The starting design is a nanobody set against a thymidine kinase from Eubacteriales, possibly just one domain of the enzyme. Every structure and outcome here is a computed prediction, and none has been tested by experiment.

Target: MKSMSYYMVTVLCGHVGSGKTIEITRYFKDCDILSAYNSARTMPRSKKNPTCVKQVKEISMEEYLLGKQLEKTNLYLNTYKHA

Starting nanobody: QVQLQESGGGLVQPGGSLRLSCAASGDISRFAFAGWYRQSPGKQRELVATIFGPGDTYHVYSVKGRFTISRENAKNAWYLQMNSLKPEDTGVYYCHAQDADFRNSWGQGTQVTVSS

Co-folded model of the target and the binder:
């Protein structure tokens, strides 16, 4: 029986006052899905509304590992430092 | 604060079905997510299923394929269809929701008992 779960969460973010919106995807493991969801939507520039999370789903370990590599090269994530 | 009320619990034999309903006193389209938890005596409350604002659903592994969460925004309600019930599903089921500002709402709980 599998004991570890992996998730991806895509959040709508924007720069204050810019009018631009970007999608930021984060990847989580070894946690419950609601914790992953809330961690993603507490990012400093996430939109503050019930639909700011565009997608949440359980993913495979392979997808998680690839996603964590993508996070490391994502300029938005590395520029803003996570709150 | 939005108030939540569960209904549909009861006593059922193994293999049976129940449908739980959660009625909300306000507009559920404002919730970031809504779902169901359960608690067996002496254990911590555990997540069972969640429906998120965009409509994505999640079910914990132990109920996947047997339980289905659904939502009716027009009726300010969400549901848990529970099929192929097992004795280990016995517990108090709570509906729960969290809004965009991280405020939590909980129902009072409804008992589900699965026994021969």
């Amino acid at each position: 029986m599998k004991s570890m779960s992996y998730y991806m969460v895509t959040v709508l973010c924007g720069h204050v006052g810019s009018g631009k919106t970007i999608e930021i995807t984060r990847y989580f493991k070894d946690c419950d899905i609601l914790s992953a969801y809330n961690s993603a939507r507490t990012m400093p520039r996430s939109k503050k509304n019930p639909t700011c999370v565009k997608q949440v789903k359980e993913i495979s370990m392979e997808e998680y590992l690839l996603g964590k590599q993508l996070e490391k090269t994502n300029l938005y994530l590395n520029t803003y430092k996570h709150a | 604060q939005v108030q939540l009320q569960e209904s549909g619990g009861g006593l059922v034999q193994p293999g049976g079905s129940l449908r739980l309903s959660c009625a909300a006193s306000g507009d559920i389209s404002r919730f970031a997510f809504a779902g169901w938890y359960r608690q067996s005596p002496g254990k911590q409350r555990e997540l069972v299923a969640t429906i998120f604002g965009p409509g994505d659903t999640y079910h914990v592994y132990s109920v996947k394929g047997r339980f289905t969460i659904s939502r009716e925004n027009a009726k300010n309600a969400w549901y848990l269809q529970m099929n192929s019930l097992k004795p280990e599903d016995t517990g108090v089921y709570y509906c729960h929701a969290q809004d965009a500002d991280f405020r939590n709402s909980w129902g009072q709980g409804t008992q589900v008992t699965v026994s021969s």

Residues are numbered sequentially along each chain, not by an antibody scheme. The nanobody sits across a target helix and a neighbouring strand. Its F33, L47, T50, F52 and Y58 cover a hydrophobic patch formed by the helix's I33, L34 and Y37. In CDR3, Q98, D99, A100 and F102 meet the polar stretch of that helix, at target N38, R41 and T42, while P54 and D56 in CDR2 lie along the strand. Each trial makes substitutions in the nanobody and is compared with the parent sequence, meaning the best design so far.

Looking at F33->L in the first trial, the predicted binding verdict is unfavorable. In the parent sequence this CDR1 ring rests on target L34 and Y37, and with leucine the complex cannot be placed reliably. Leucine is still hydrophobic, so the patch may need the breadth of an aromatic ring. F33 stays.

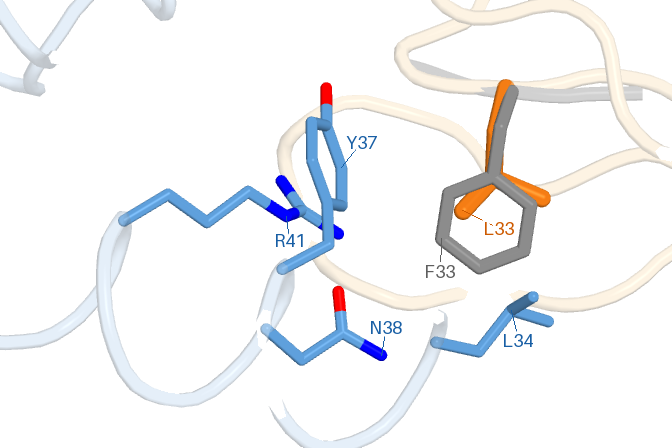
F33->L beside target L34, Y37, N38 and R41, with the old side chain gray, the new one orange and the target's residues blue. Here and below, any dashes link polar atoms that lie close in one sampled model; only those that persist from model to model count as bonds in the text.

Following Y58->W, the binder is expected to hold the target more tightly. Tyrosine at this CDR2 position leans on target I33. Tryptophan keeps that contact and adds a hydrogen bond to target E58, though the binder's A100 leaves target N49. A broad ring with an NH donor plausibly suits a spot where a hydrophobic residue adjoins an acidic one. W58 enters the parent sequence.

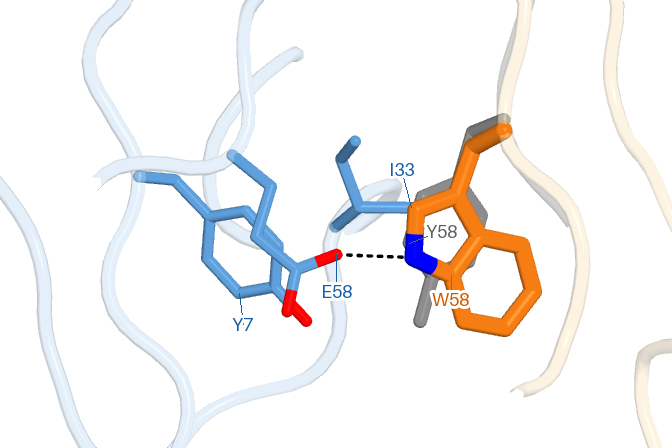
Y58->W with target Y7, I33 and E58.

The F52->G variant, modelled with the target, seems a far weaker binder. F52 in CDR2 bridges helix and strand, touching target I33, L34, Y37 and V56. Glycine removes the whole side chain, probably hollowing out the centre of the interface, and no dependable pose emerges. F52 is kept.

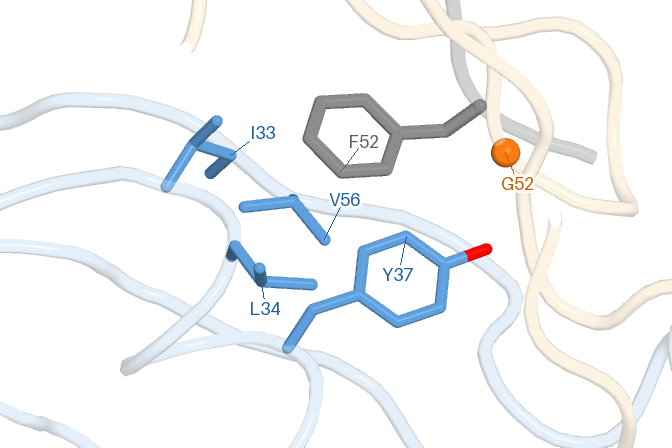
F52->G with target I33, L34, Y37 and V56.

Predicted affinity for the variant combining D56->I and Q98->P drops sharply. The binder's D56 hydrogen-bonds to the backbone of target V56, and its Q98 to target N38 and R41. Neither new side chain can make those bonds, and proline also constrains the backbone. The binding mode becomes uncertain, and this trial cannot divide the blame. Both substitutions are dropped.

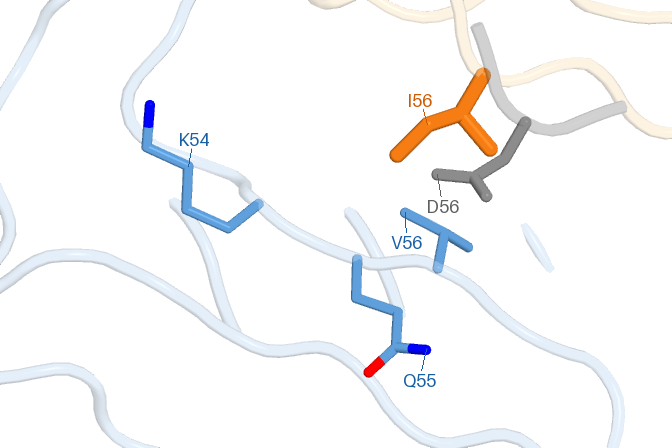
D56->I with target K54, Q55 and V56.

Next, D99->I is examined. Predicted binding is essentially unaffected. D99 in CDR3 bonds to target R41 through its backbone, whereas isoleucine only grazes that residue. Neither the bond nor the acidic side chain appears essential, and the parent sequence is unchanged.

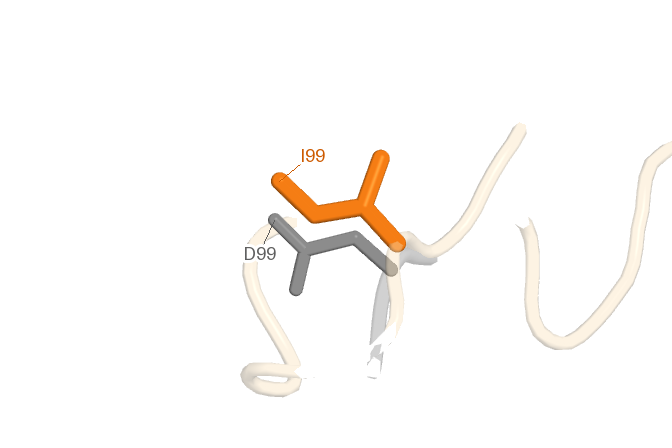
Close-up of D99->I, with no target residue near enough to be drawn.

For G53->N, the computed verdict is favorable. The CDR2 glycine hardly reaches target Y37, while asparagine settles against target P50, and the binder's D56 picks up contact with target Q55. Filling unused space at the edge of the site may explain the gain. N53 is carried forward.

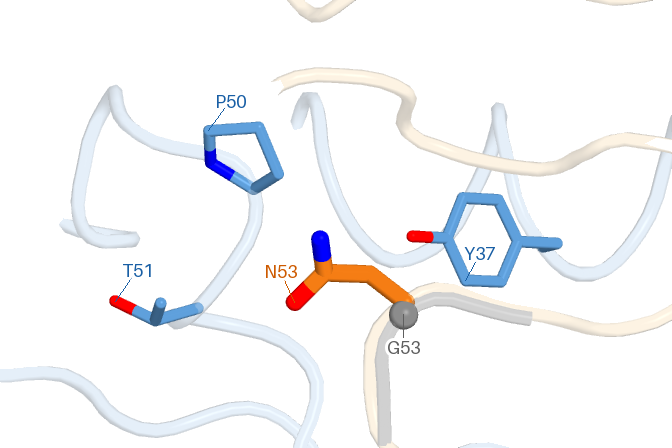
G53->N with target Y37, P50 and T51.

Following D56->F, the binder is predicted to bind less tightly. The ring spreads over target Y37 and V53 through V56, but gives up the hydrogen bond to the V56 backbone. The binder's P54 shifts from target K54 toward T51, and its A32 and F52 lose packing against target Y37 and V56 respectively. Wider contact apparently fails to repay the lost bond and the disturbed neighbours, so D56 stays.

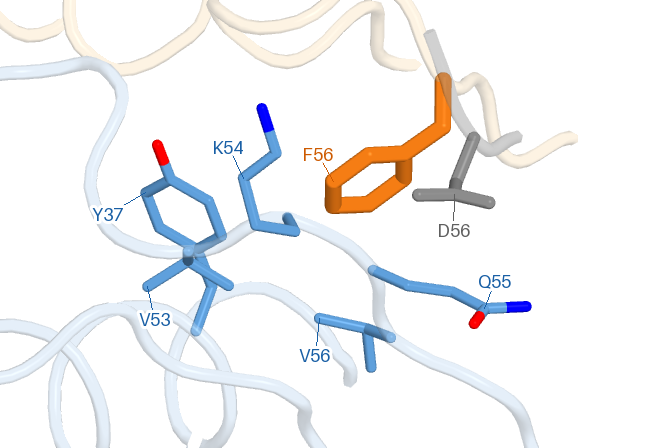
D56->F with target Y37, V53, K54, Q55 and V56.

Modelled in complex, the Q98->L variant looks much weaker. Leucine is close to glutamine in size but lacks the amide that bonds to target N38 and R41, and the model finds no convincing arrangement. This part of the helix seems to need a polar partner, which could also account for the earlier result with proline. Q98 is retained.

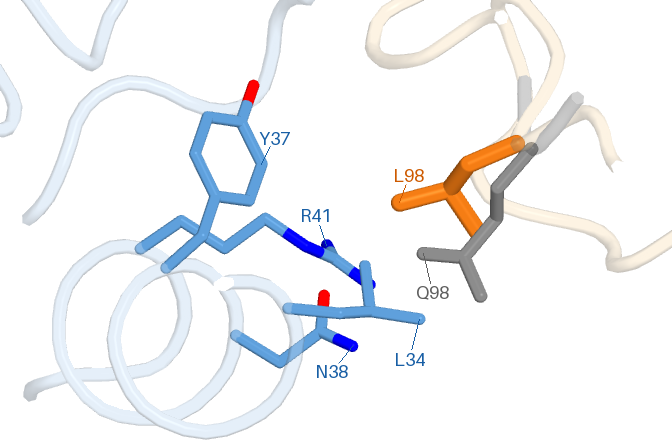
Q98->L with target L34, Y37, N38 and R41.

Predicted affinity for the R30->W variant stays about the same. Arginine and tryptophan alike only skim target P50 from CDR1. Elsewhere, the binder's A32 gains contact with that proline and its D56 loses contact with target Q55. Such different side chains faring alike suggests a peripheral position, and R30 remains.

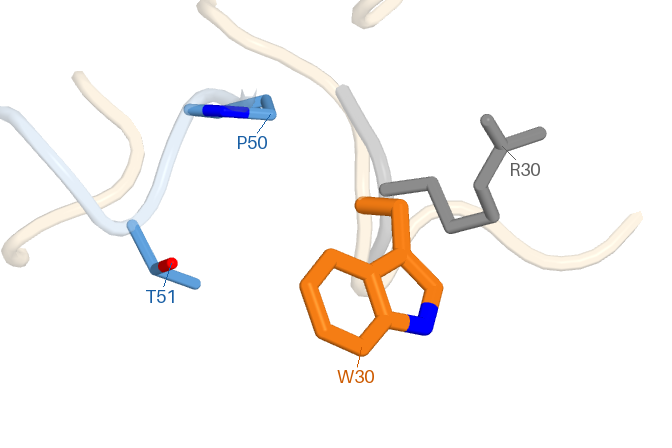
R30->W with target P50 and T51.

Here F31->L and P54->N are examined together. Modelled binding is enhanced. Binder position 31 scarcely meets target P50 with either residue. In CDR2, proline's packing against target V53 and K54 gives way to a hydrogen bond from asparagine to the K54 backbone. Meanwhile the binder's D56 loses contact with target Q55, and its Q98 loses the bond to target R41. The new backbone bond is a plausible source of the gain, though this trial alone cannot separate the substitutions. Both join the parent sequence.

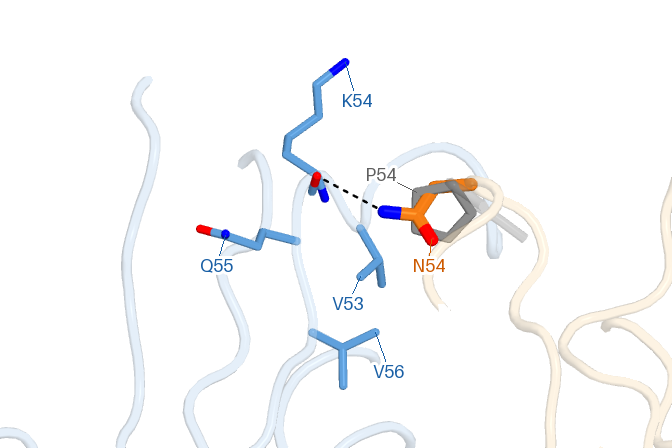
P54->N with target V53, K54, Q55 and V56.

Looking at F52->Y, the predicted verdict is strongly unfavorable. Only a hydroxyl is added to the ring that sits among target I33, L34, Y37 and V56, yet the complex no longer takes a reliable pose. The pocket may have neither room nor a bonding partner for that group. F52 stays.

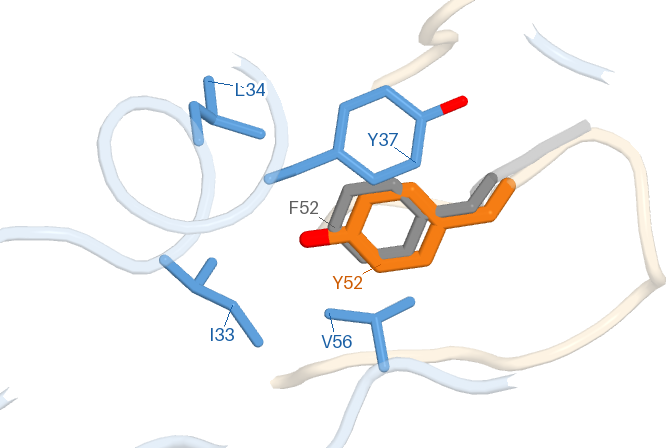
F52->Y, laid onto the earlier design's pose, with target I33, L34, Y37 and V56.

With D56->I, now made alone, the binder is expected to bind less tightly. Isoleucine touches target Q55 but loses both the packing and the backbone bond at target V56. The binder's N54 switches its bond from target K54 to V53, and its A32 loses packing on target Y37. As with phenylalanine, a nonpolar group seems a poor partner for the strand's backbone, and the substitution is dropped.

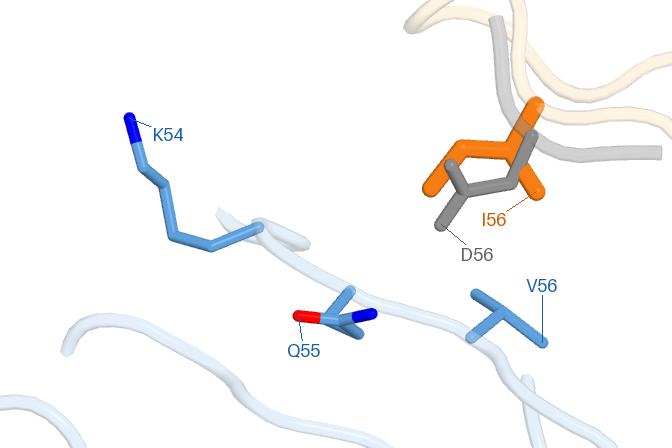
D56->I with target K54, Q55 and V56.

The modelled F33->I variant appears to be a weaker binder. Isoleucine still touches target L34 and Y37, and the binder's Q98 even regains its bond to target R41, so the contacts alone do not explain the loss. Taken with leucine, the result suggests that a flat ring covers this patch better than a branched chain. F33 is kept.

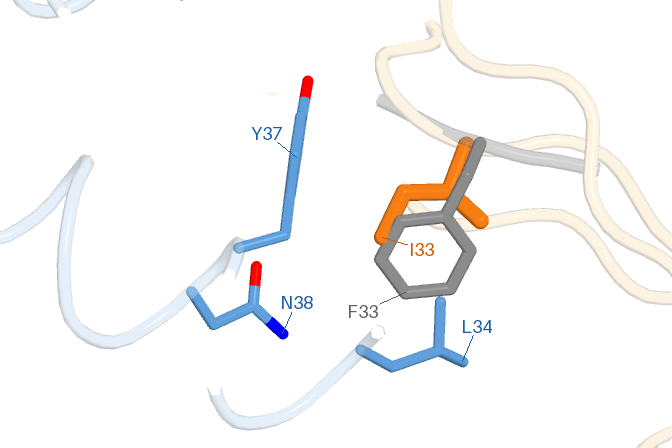
F33->I with target L34, Y37 and N38.

Predicted affinity for the reversion L31->F is about unchanged. Either residue only brushes target P50. This isolates position 31 and points to P54->N as the source of the earlier paired gain. The parent sequence keeps L31.

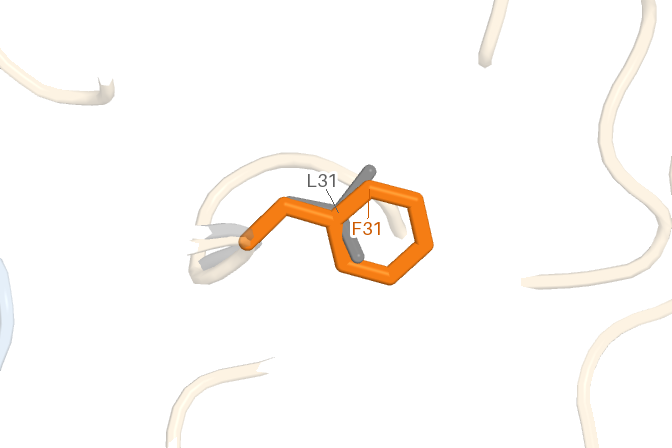
Close-up of L31->F, with no target residue close enough to be drawn.

Now F52->V and Q98->L are examined as a pair. Computed binding is greatly diminished. Valine is much smaller than the ring lying among target I33, L34, Y37 and V56, and leucine cannot bond to target N38. No trustworthy pose results. Q98->L was very damaging alone, so valine's own effect is unknown. Neither is kept.

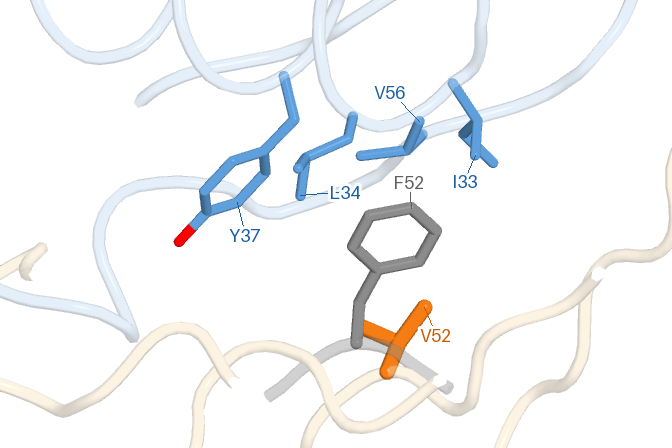
F52->V with target I33, L34, Y37 and V56.

For F52->H, the modelled verdict is heavily unfavorable. Histidine offers target I33, L34, Y37 and V56 a smaller, more polar ring, and the binder's placement becomes unclear. Together with glycine and tyrosine, this suggests that the pocket needs both the size and the nonpolar surface of phenylalanine. F52 remains.

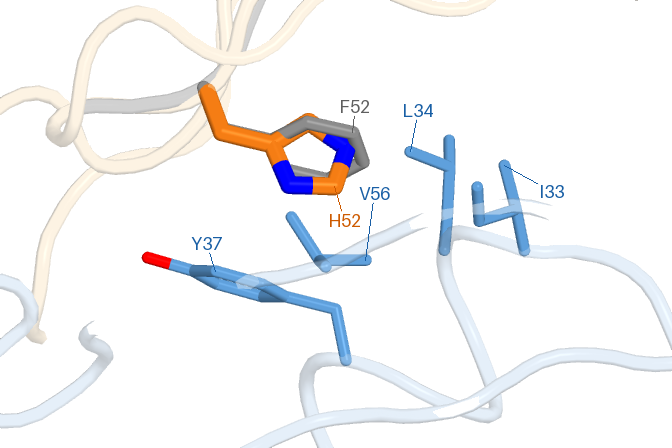
F52->H, laid onto the earlier design's pose, with target I33, L34, Y37 and V56.

Following T50->V and D56->R together, the binder is predicted to hold less tightly. In CDR2, valine rests on target L34 as threonine did. Arginine still touches target V56 but lacks the backbone bond, while the binder's Q98 recovers its bond to target R41. The loss fits the other substitutions of D56, though valine's share is not isolated. Both are dropped.

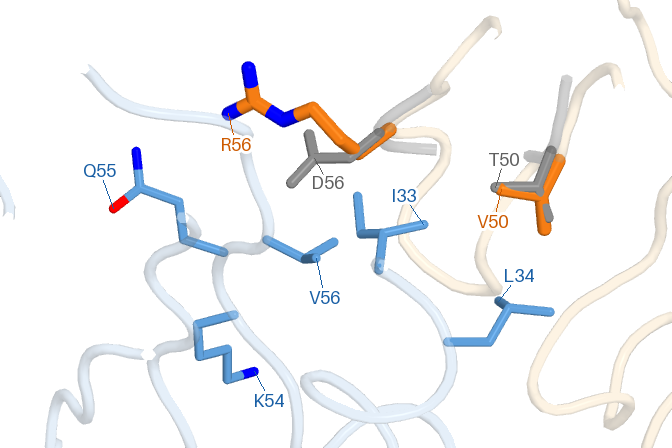
T50->V and D56->R with target I33, L34, K54, Q55 and V56.

The best design overall carries F31->L, G53->N, P54->N and Y58->W. It is predicted to bind far better than the start, with a confidently modelled interface that also includes a salt bridge from framework K64 to target E58.

Final nanobody: QVQLQESGGGLVQPGGSLRLSCAASGDISRLAFAGWYRQSPGKQRELVATIFNNGDTWHVYSVKGRFTISRENAKNAWYLQMNSLKPEDTGVYYCHAQDADFRNSWGQGTQVTVSS

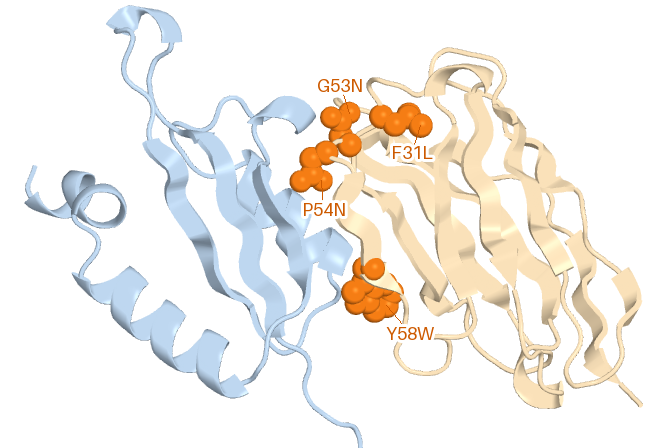
The final complex, with the target pale blue, the binder pale orange and side chains that differ from the start as orange spheres.

Against this target, the predictions favor phenylalanine at binder positions 33 and 52, covering the patch around target L34 and Y37. Branched aliphatic side chains are best avoided at 33, and even closely related rings at 52. They also favor glutamine at 98, whose bond to target N38 persists in the best design while the bond to R41 appears dispensable. Leucine there is heavily penalized.

Along the target strand, the predictions favor short polar side chains that bond to the backbone: asparagine at binder position 54 for target K54, and aspartate at 56 for target V56. Every variant with a hydrophobic or long basic residue at 56 fares worse. At the edges, they favor asparagine at 53 against target P50, and tryptophan at 58 between target I33 and E58. Binder positions 30, 31 and 99 tolerate the substitutions tried, but show no predicted benefit from them.